User: This nanobody is designed against a GRAM domain-containing protein from Bacteroidota. How does the starting design sit on it?

Target: MLTPDEHIEIEDTTNLWRGIEAVGGKLYLTNKKLVFKPHKLNIQKGQINIHYNNITEIRKRKTAKVIDNGIQIKTHDGNEFNFVINEREKWIEKLNNKIK

Starting design: QVQLQESGGGLVQAGGSLRLSCAGSGRFSIIDLLAWFRQAPGKEREFVSSIFTDNDFTVYRDSVKGRFTIARDNAANAVYLQMNSLKPEDTAVYYCAAFSGSDDPWYWGQGTQVTVSS

Structure prediction before any mutation:
Amino acid sequence: MLTPDEHIEIEDTTNLWRGIEAVGGKLYLTNKKLVFKPHKLNIQKGQINIHYNNITEIRKRKTAKVIDNGIQIKTHDGNEFNFVINEREKWIEKLNNKIK
Amino acid sequence: QVQLQESGGGLVQAGGSLRLSCAGSGRFSIIDLLAWFRQAPGKEREFVSSIFTDNDFTVYRDSVKGRFTIARDNAANAVYLQMNSLKPEDTAVYYCAAFSGSDDPWYWGQGTQVTVSS
Repeated sequence: MLTPDEHIEIEDTTNLWRGIEAVGGKLYLTNKKLVFKPHKLNIQKGQINIHYNNITEIRKRKTAKVIDNGIQIKTHDGNEFNFVINEREKWIEKLNNKIK
Repeated sequence: QVQLQESGGGLVQAGGSLRLSCAGSGRFSIIDLLAWFRQAPGKEREFVSSIFTDNDFTVYRDSVKGRFTIARDNAANAVYLQMNSLKPEDTAVYYCAAFSGSDDPWYWGQGTQVTVSS
């Protein structure tokens, strides 16, 4: 859910690795945070918000150990988020600009 | 526990089209990701395209974007690769592959030969 002064800068279709399962959804880059919304009906329980000031590391990751289209995001609380996204260099560049 | 069988390979002139098919059987419901890879003689196997089963998210190797289309038929446990505007450098054995996070290696088909003549 966006606040009144928050806007989406880019969005695209993604999968998030939730344990051993790939969960399809949308990834949104806003002026304040990264938002993952799963595509299933119960999206409020599955939505993930990652505020930029909580991000400690952004790395490239291999999907299924072979495909070079993954992004791993680590946060201060020790959580890891493993996304699969097209144009990952664009996403990494924009994220790096947000966390500086 | 997953079996994959490719078909549809053959010889085609440059600029032509082929459609590869892959029939799946076994515990196909646990598959998170379906993919096509290819391998030319003496070269490493390389990624061509993939499709996630939950939301049909597709990915393509840059050199095939706009020419190849991956699709699947969930009811038939099948995945396809439509290859248009073929070039001699597309010549390879094409492999269907499936990945499940729970089983954690790839399942592979036997391969089908695609030969593109100039």

Advisor: The structures and binding effects are all computed, not measured, and may be mistaken. Numbering runs sequentially along each chain.

The binder's CDR2 lies across the target's strands: F52 rests on N15, W17, A22 and V84, while F57 covers T13, T14 and V84 through N86. Nearby, binder D54 and N55 form hydrogen bonds, and D32 in CDR1 meets target W17 and A22. From CDR3, F99 touches target W17 and A64, and W106 joins framework residues F37 and F47 against the target loop bearing A64, V66 and I67.

User: What does F57E do in the binder's CDR2?

Advisor: This design is predicted to bind much more weakly. F57 covers target T13, T14, V84, I85 and N86, and with glutamate there is no reliable pose. A charged group is probably a poor substitute for that broad, nonpolar ring.

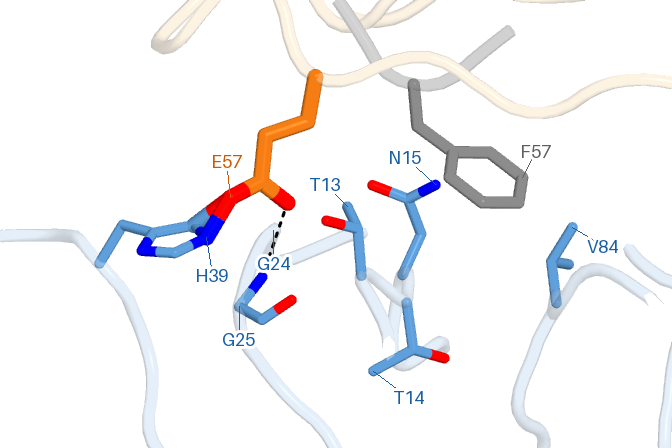
F57E near target T13, T14 and V84, with the old side chain gray, the new one orange and target residues blue. The close-ups each come from a single predicted structure, whose polar contacts are dashed; only those that persist from model to model count as bonds in the text.

User: And F99L, in CDR3?

Advisor: Predicted affinity is far lower. F99 lies against target W17 and A64, whereas the leucine design cannot be placed with confidence. Leucine keeps the hydrophobicity, so the ring's size or flat face may be what matters.

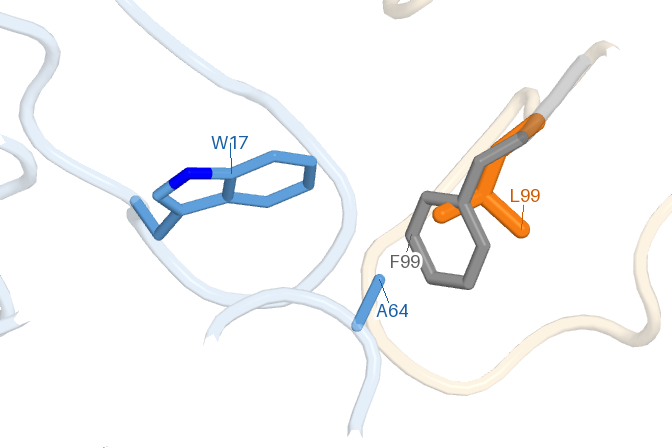
F99L beside target W17 and A64.

User: What about F52L, in CDR2?

Advisor: Predicted binding is much weaker. F52 spans target N15, W17, A22 and V84. The variant's pose is uncertain, but a smaller, branched side chain would plausibly leave that patch underfilled.

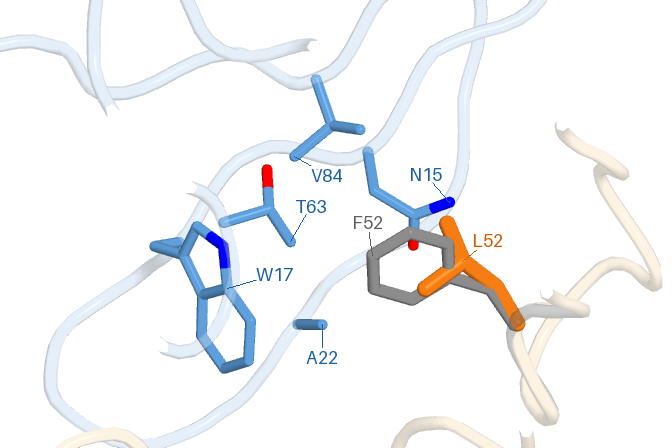
F52L laid onto the earlier design's pose, with target N15, W17, A22 and V84.

User: How does F57Y fare?

Advisor: It is predicted to bind far more weakly. Tyrosine adds only a hydroxyl to the ring lying between target T13 and N86, yet no trustworthy pose emerges. The site may accommodate a polar tip poorly.

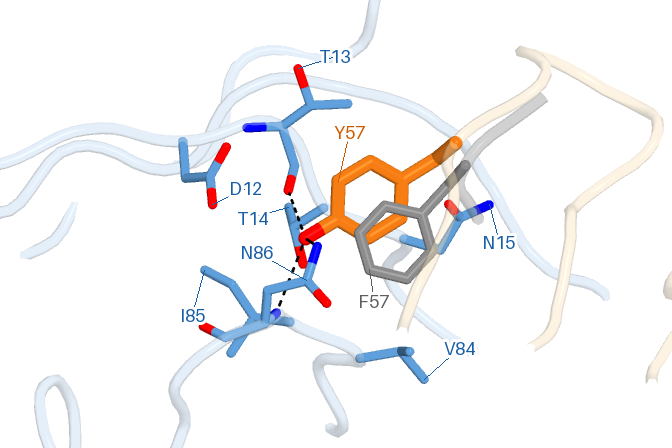
F57Y among target T13, T14, V84, I85 and N86.

User: What happens with F99V?

Advisor: Predicted affinity is much lower, again without a dependable pose. Valine has even less reach than leucine toward target W17 and A64, and both results suggest a need for the aromatic ring.

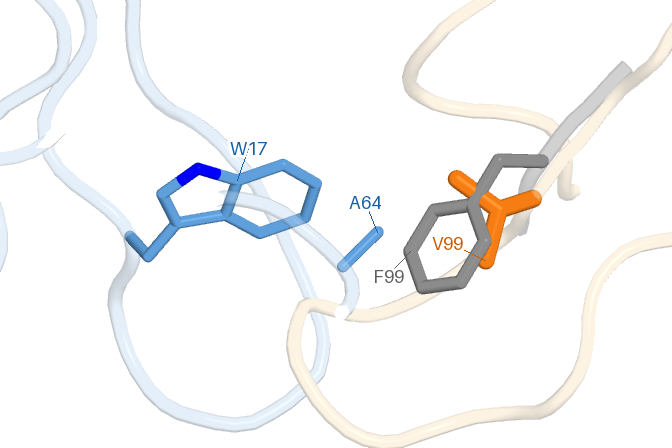
F99V with target W17 and A64.

User: And G101H, also in CDR3?

Advisor: Here predicted binding is far weaker. G101 only grazes target W17 and I20, and the histidine design has no clear placement. A rigid ring might crowd this spot. The starting design remains the running best.

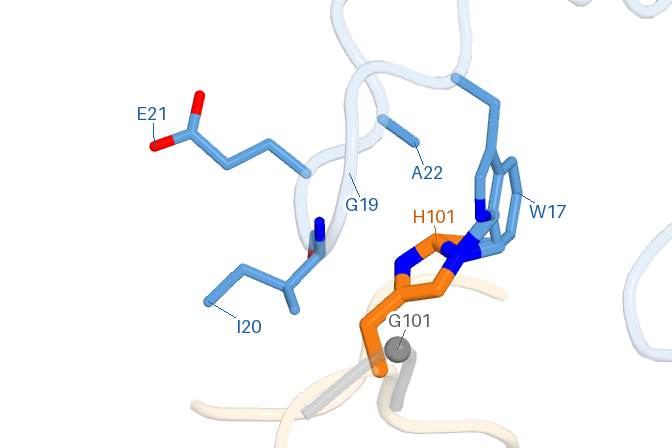
G101H near target W17 and I20.

User: What does D32N do in CDR1?

Advisor: The design is predicted to bind more tightly and becomes the running best. Asparagine keeps aspartate's contacts with target W17 and A22, adds E21, and hydrogen-bonds to the backbone of I20 and A22. Its amide can donate hydrogen bonds, unlike a carboxylate, and losing a negative charge beside E21 may also help.

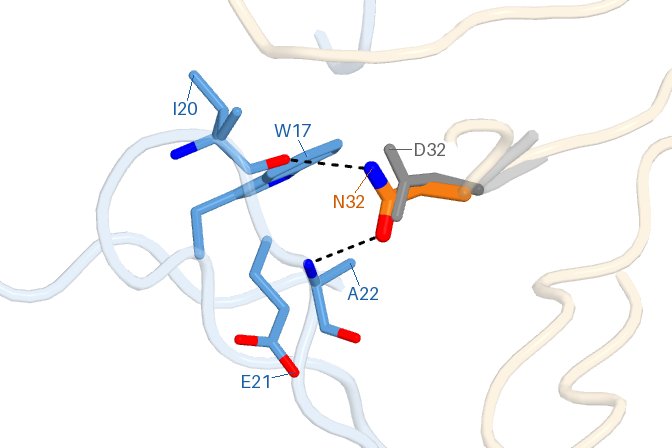
D32N with target W17, I20, E21 and A22.

User: With N32 in place, what about D54S in CDR2?

Advisor: Predicted affinity is higher, so the running best now carries both substitutions. D54 hydrogen-bonds to target G24 and H39 and forms a salt bridge with K40. Serine gives these up and bonds to target N15, while binder N55 gains a bond to H39. That exchange does not obviously explain the gain, though a small neutral group may cost less to shield from water.

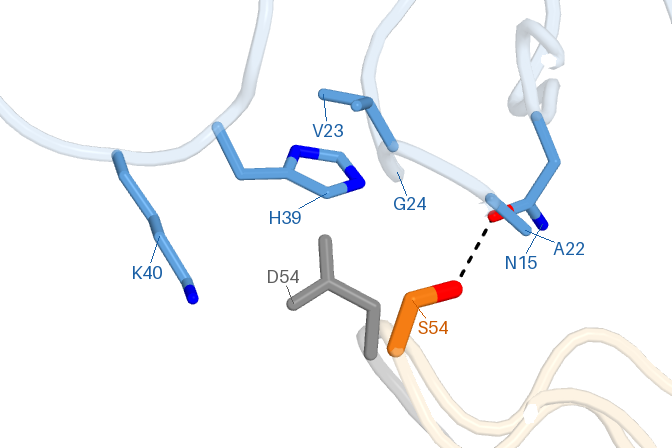
D54S near target N15, G24, H39 and K40.

User: How about F57H on that design?

Advisor: Predicted binding is much weaker. Histidine hydrogen-bonds to target N15 and the T13 backbone but leaves V84, I85 and N86. Binder N32 also loses its hold on target E21 and A22. The new polar contacts apparently cannot replace phenylalanine's packing.

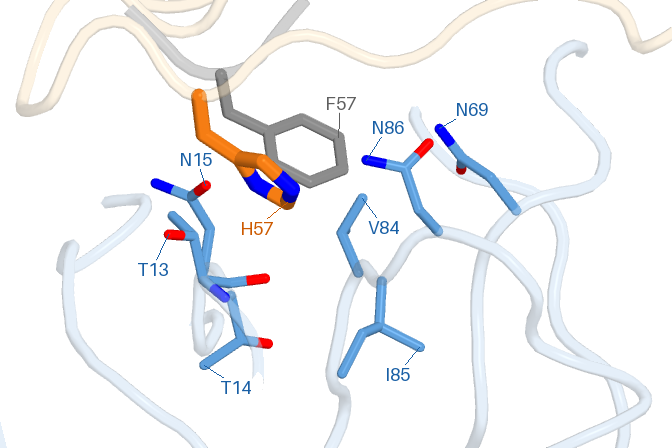
F57H with target T13, N15, V84, I85 and N86.

User: And N32K?

Advisor: This one is predicted to bind far more weakly. Lysine merely brushes target I20, giving up asparagine's backbone bonds and its contacts with W17, E21 and A22. Binder S54 and N55 lose hydrogen bonds too, despite new contacts around target I67 and N69. The site seems to suit a compact amide more than a long chain with a charge opposite to E21's.

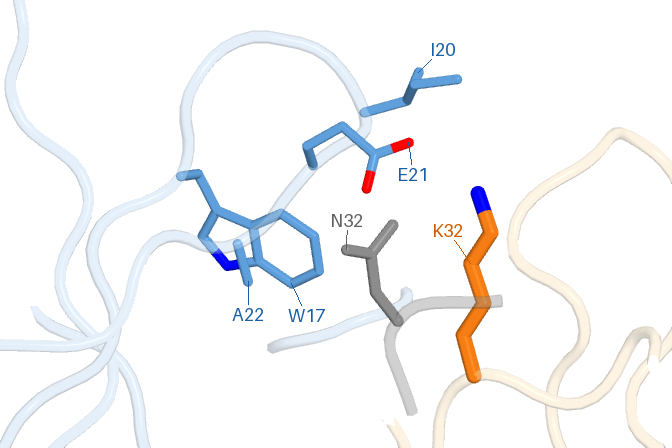
N32K beside target W17, I20, E21 and A22.

User: What is the effect of G101Y?

Advisor: Predicted affinity is far lower. Tyrosine rests on target W17, which glycine hardly reaches, but binder N32 loses contact with W17, I20 and E21. Some contacts form elsewhere, so the ring may be shifting the binder into a less favorable fit.

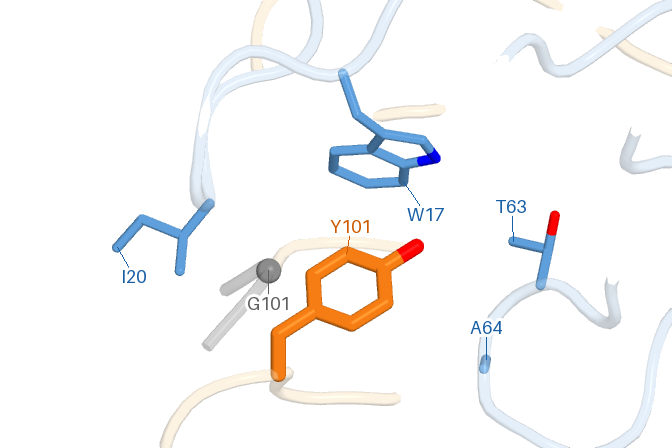
G101Y with target W17, I20, T63 and A64.

User: What about V59D, in CDR2?

Advisor: Predicted binding is stronger, and D59 joins N32 and S54 in the running best. Valine makes only glancing contact with target I67, N69 and N86, whereas aspartate hydrogen-bonds to N69. A carboxylate is a good acceptor for an asparagine amide, which probably explains the gain.

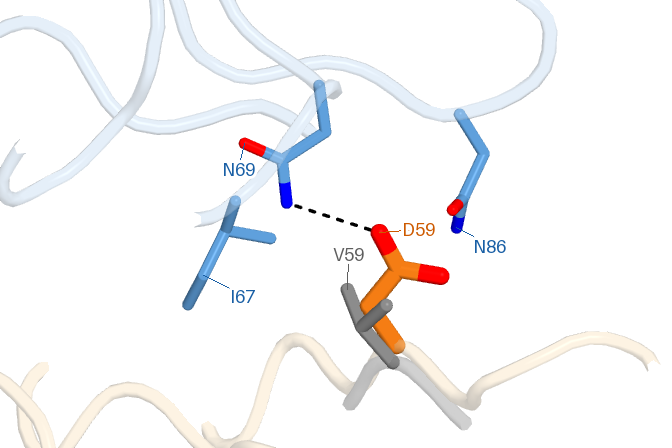
V59D near target I67, N69 and N86.

User: How does F57Y behave in this background?

Advisor: It is predicted to bind more weakly, a smaller setback than in the starting design. Tyrosine keeps target T13, V84 and I85 and trades packing against N86 for a bond to its backbone. Meanwhile binder W106 loses its bond to target A64. Every replacement tried at 57 is more polar and fares worse, suggesting that a plain nonpolar ring fits best.

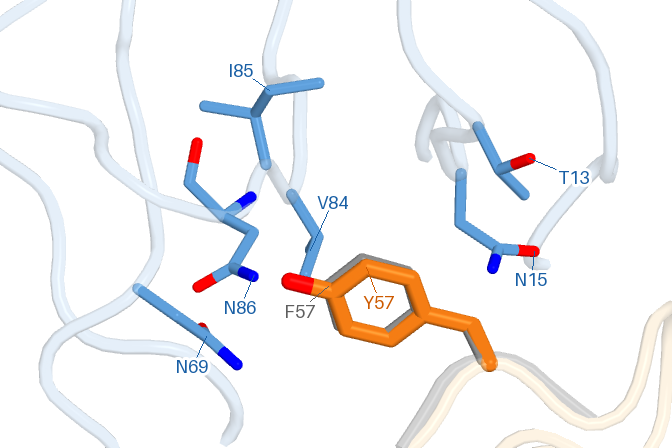
F57Y with target T13, V84, I85 and N86.

User: And W106I, in CDR3?

Advisor: Predicted affinity is lower. Tryptophan lies against target A64, V66 and I67 and hydrogen-bonds to the A64 backbone, while isoleucine only skims A64 and V66. It lacks both the indole's breadth and its NH donor, and either loss could matter.

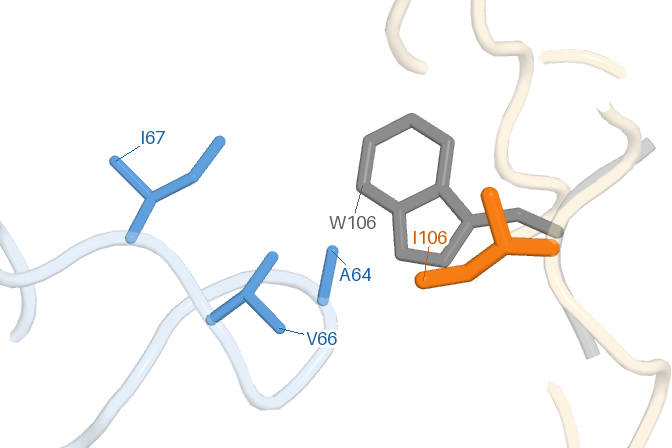
W106I beside target A64, V66 and I67.

User: What does G101M do?

Advisor: Predicted binding is about the same, so the running best keeps glycine. Methionine settles against target W17 and I20, and binder F52 and S102 gain contacts, but N32 loses target E21 and A22. These changes may cancel. A flexible chain seems easier to fit here than the rings, although those were tried in earlier backgrounds.

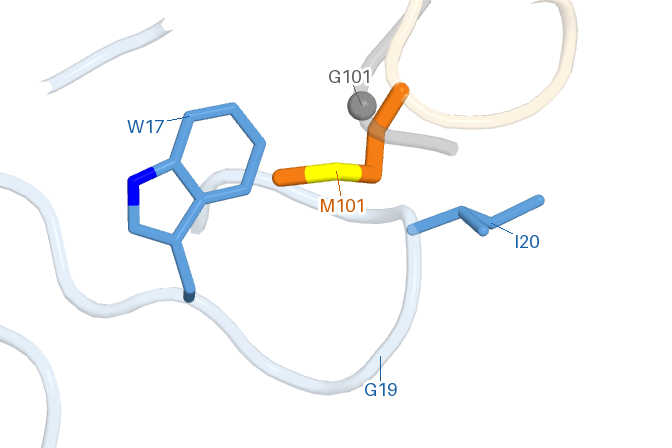
G101M near target W17, G19 and I20.

User: How about T58M, in CDR2?

Advisor: Predicted affinity is essentially unchanged, and threonine stays. Both residues make only marginal contact with target N86, so this side chain probably contributes little to the interface.

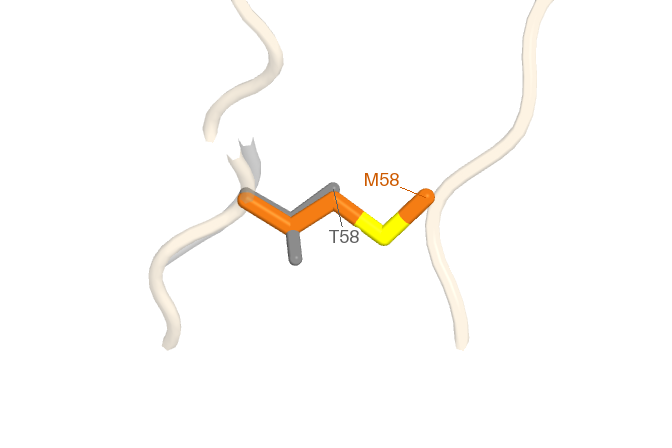
T58M, with no target residue close enough to be drawn.

User: What happens with N55L, in the same loop?

Advisor: The design is predicted to bind much more weakly. N55 hydrogen-bonds to target N15, H39 and the T14 backbone. Leucine touches N15 and G24, but its side chain cannot form such bonds. Binder F57 and W106 lose contacts as well, so the amide may help seat the wider interface.

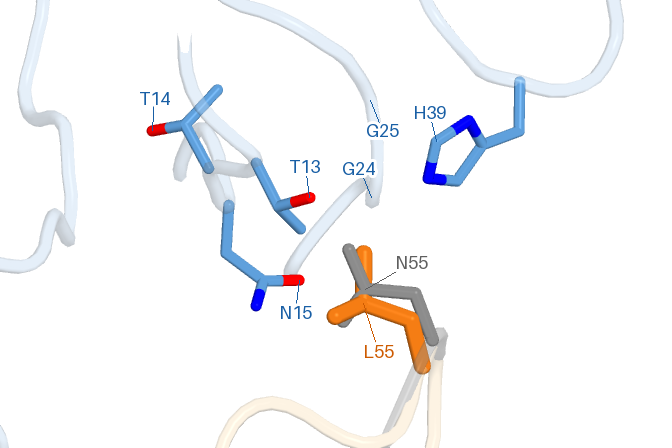
N55L with target T14, N15, G24 and H39.

User: And N55Q?

Advisor: Predicted binding is weaker, though by less than with leucine. Glutamine keeps the hydrogen bonds to target T14, N15 and H39, but its packing moves from G24 and H39 to N15. Target I67 also loses binder W106 and gains D59. The amide appears to matter, and asparagine's shorter reach probably fits better.

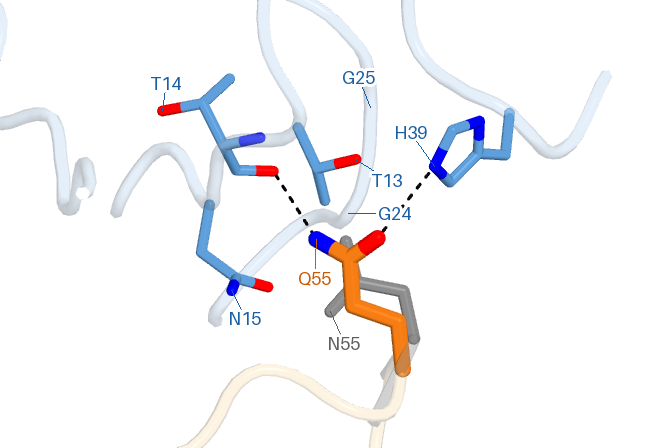
N55Q with target T14, N15, G24 and H39.

User: Which design is best overall?

Advisor: The one carrying D32N, D54S and V59D. It is predicted to bind far more tightly than the starting design, with a confidently modelled interface.

Final design: QVQLQESGGGLVQAGGSLRLSCAGSGRFSIINLLAWFRQAPGKEREFVSSIFTSNDFTDYRDSVKGRFTIARDNAANAVYLQMNSLKPEDTAVYYCAAFSGSDDPWYWGQGTQVTVSS

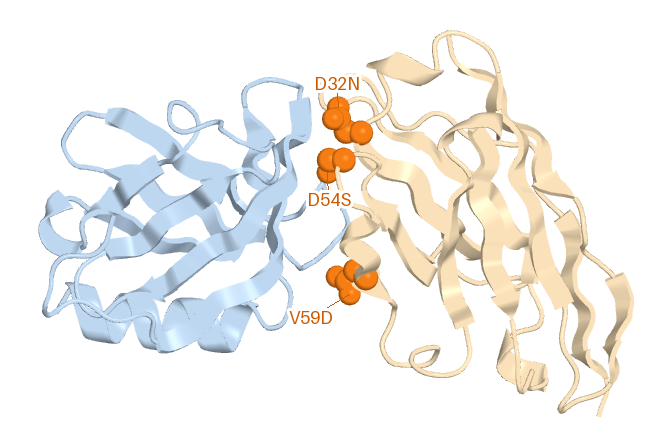
The whole final complex, with the target pale blue, the binder pale orange and the side chains that differ from the start as orange spheres.

User: What does this target want from a binder?

Advisor: The predictions favor an aromatic core: phenylalanine at binder positions 52 and 99 around target W17, phenylalanine at 57 over target T13 and V84 through N86, and tryptophan at 106 against the target's A64 loop. Binder F37 and F47 also touch that loop, but are untested.

Around this core they favor short polar side chains: asparagine at 32 for the backbone of target I20 and A22, serine at 54 for N15, asparagine at 55 for T14, N15 and H39, and aspartate at 59 for N69. Methionine is tolerated at binder 58 and 101 without a predicted gain.

They argue against smaller aliphatic residues at 52, 99 or 106, added polarity at 57, rings at 101, lysine at 32, and a longer or nonpolar side chain at 55.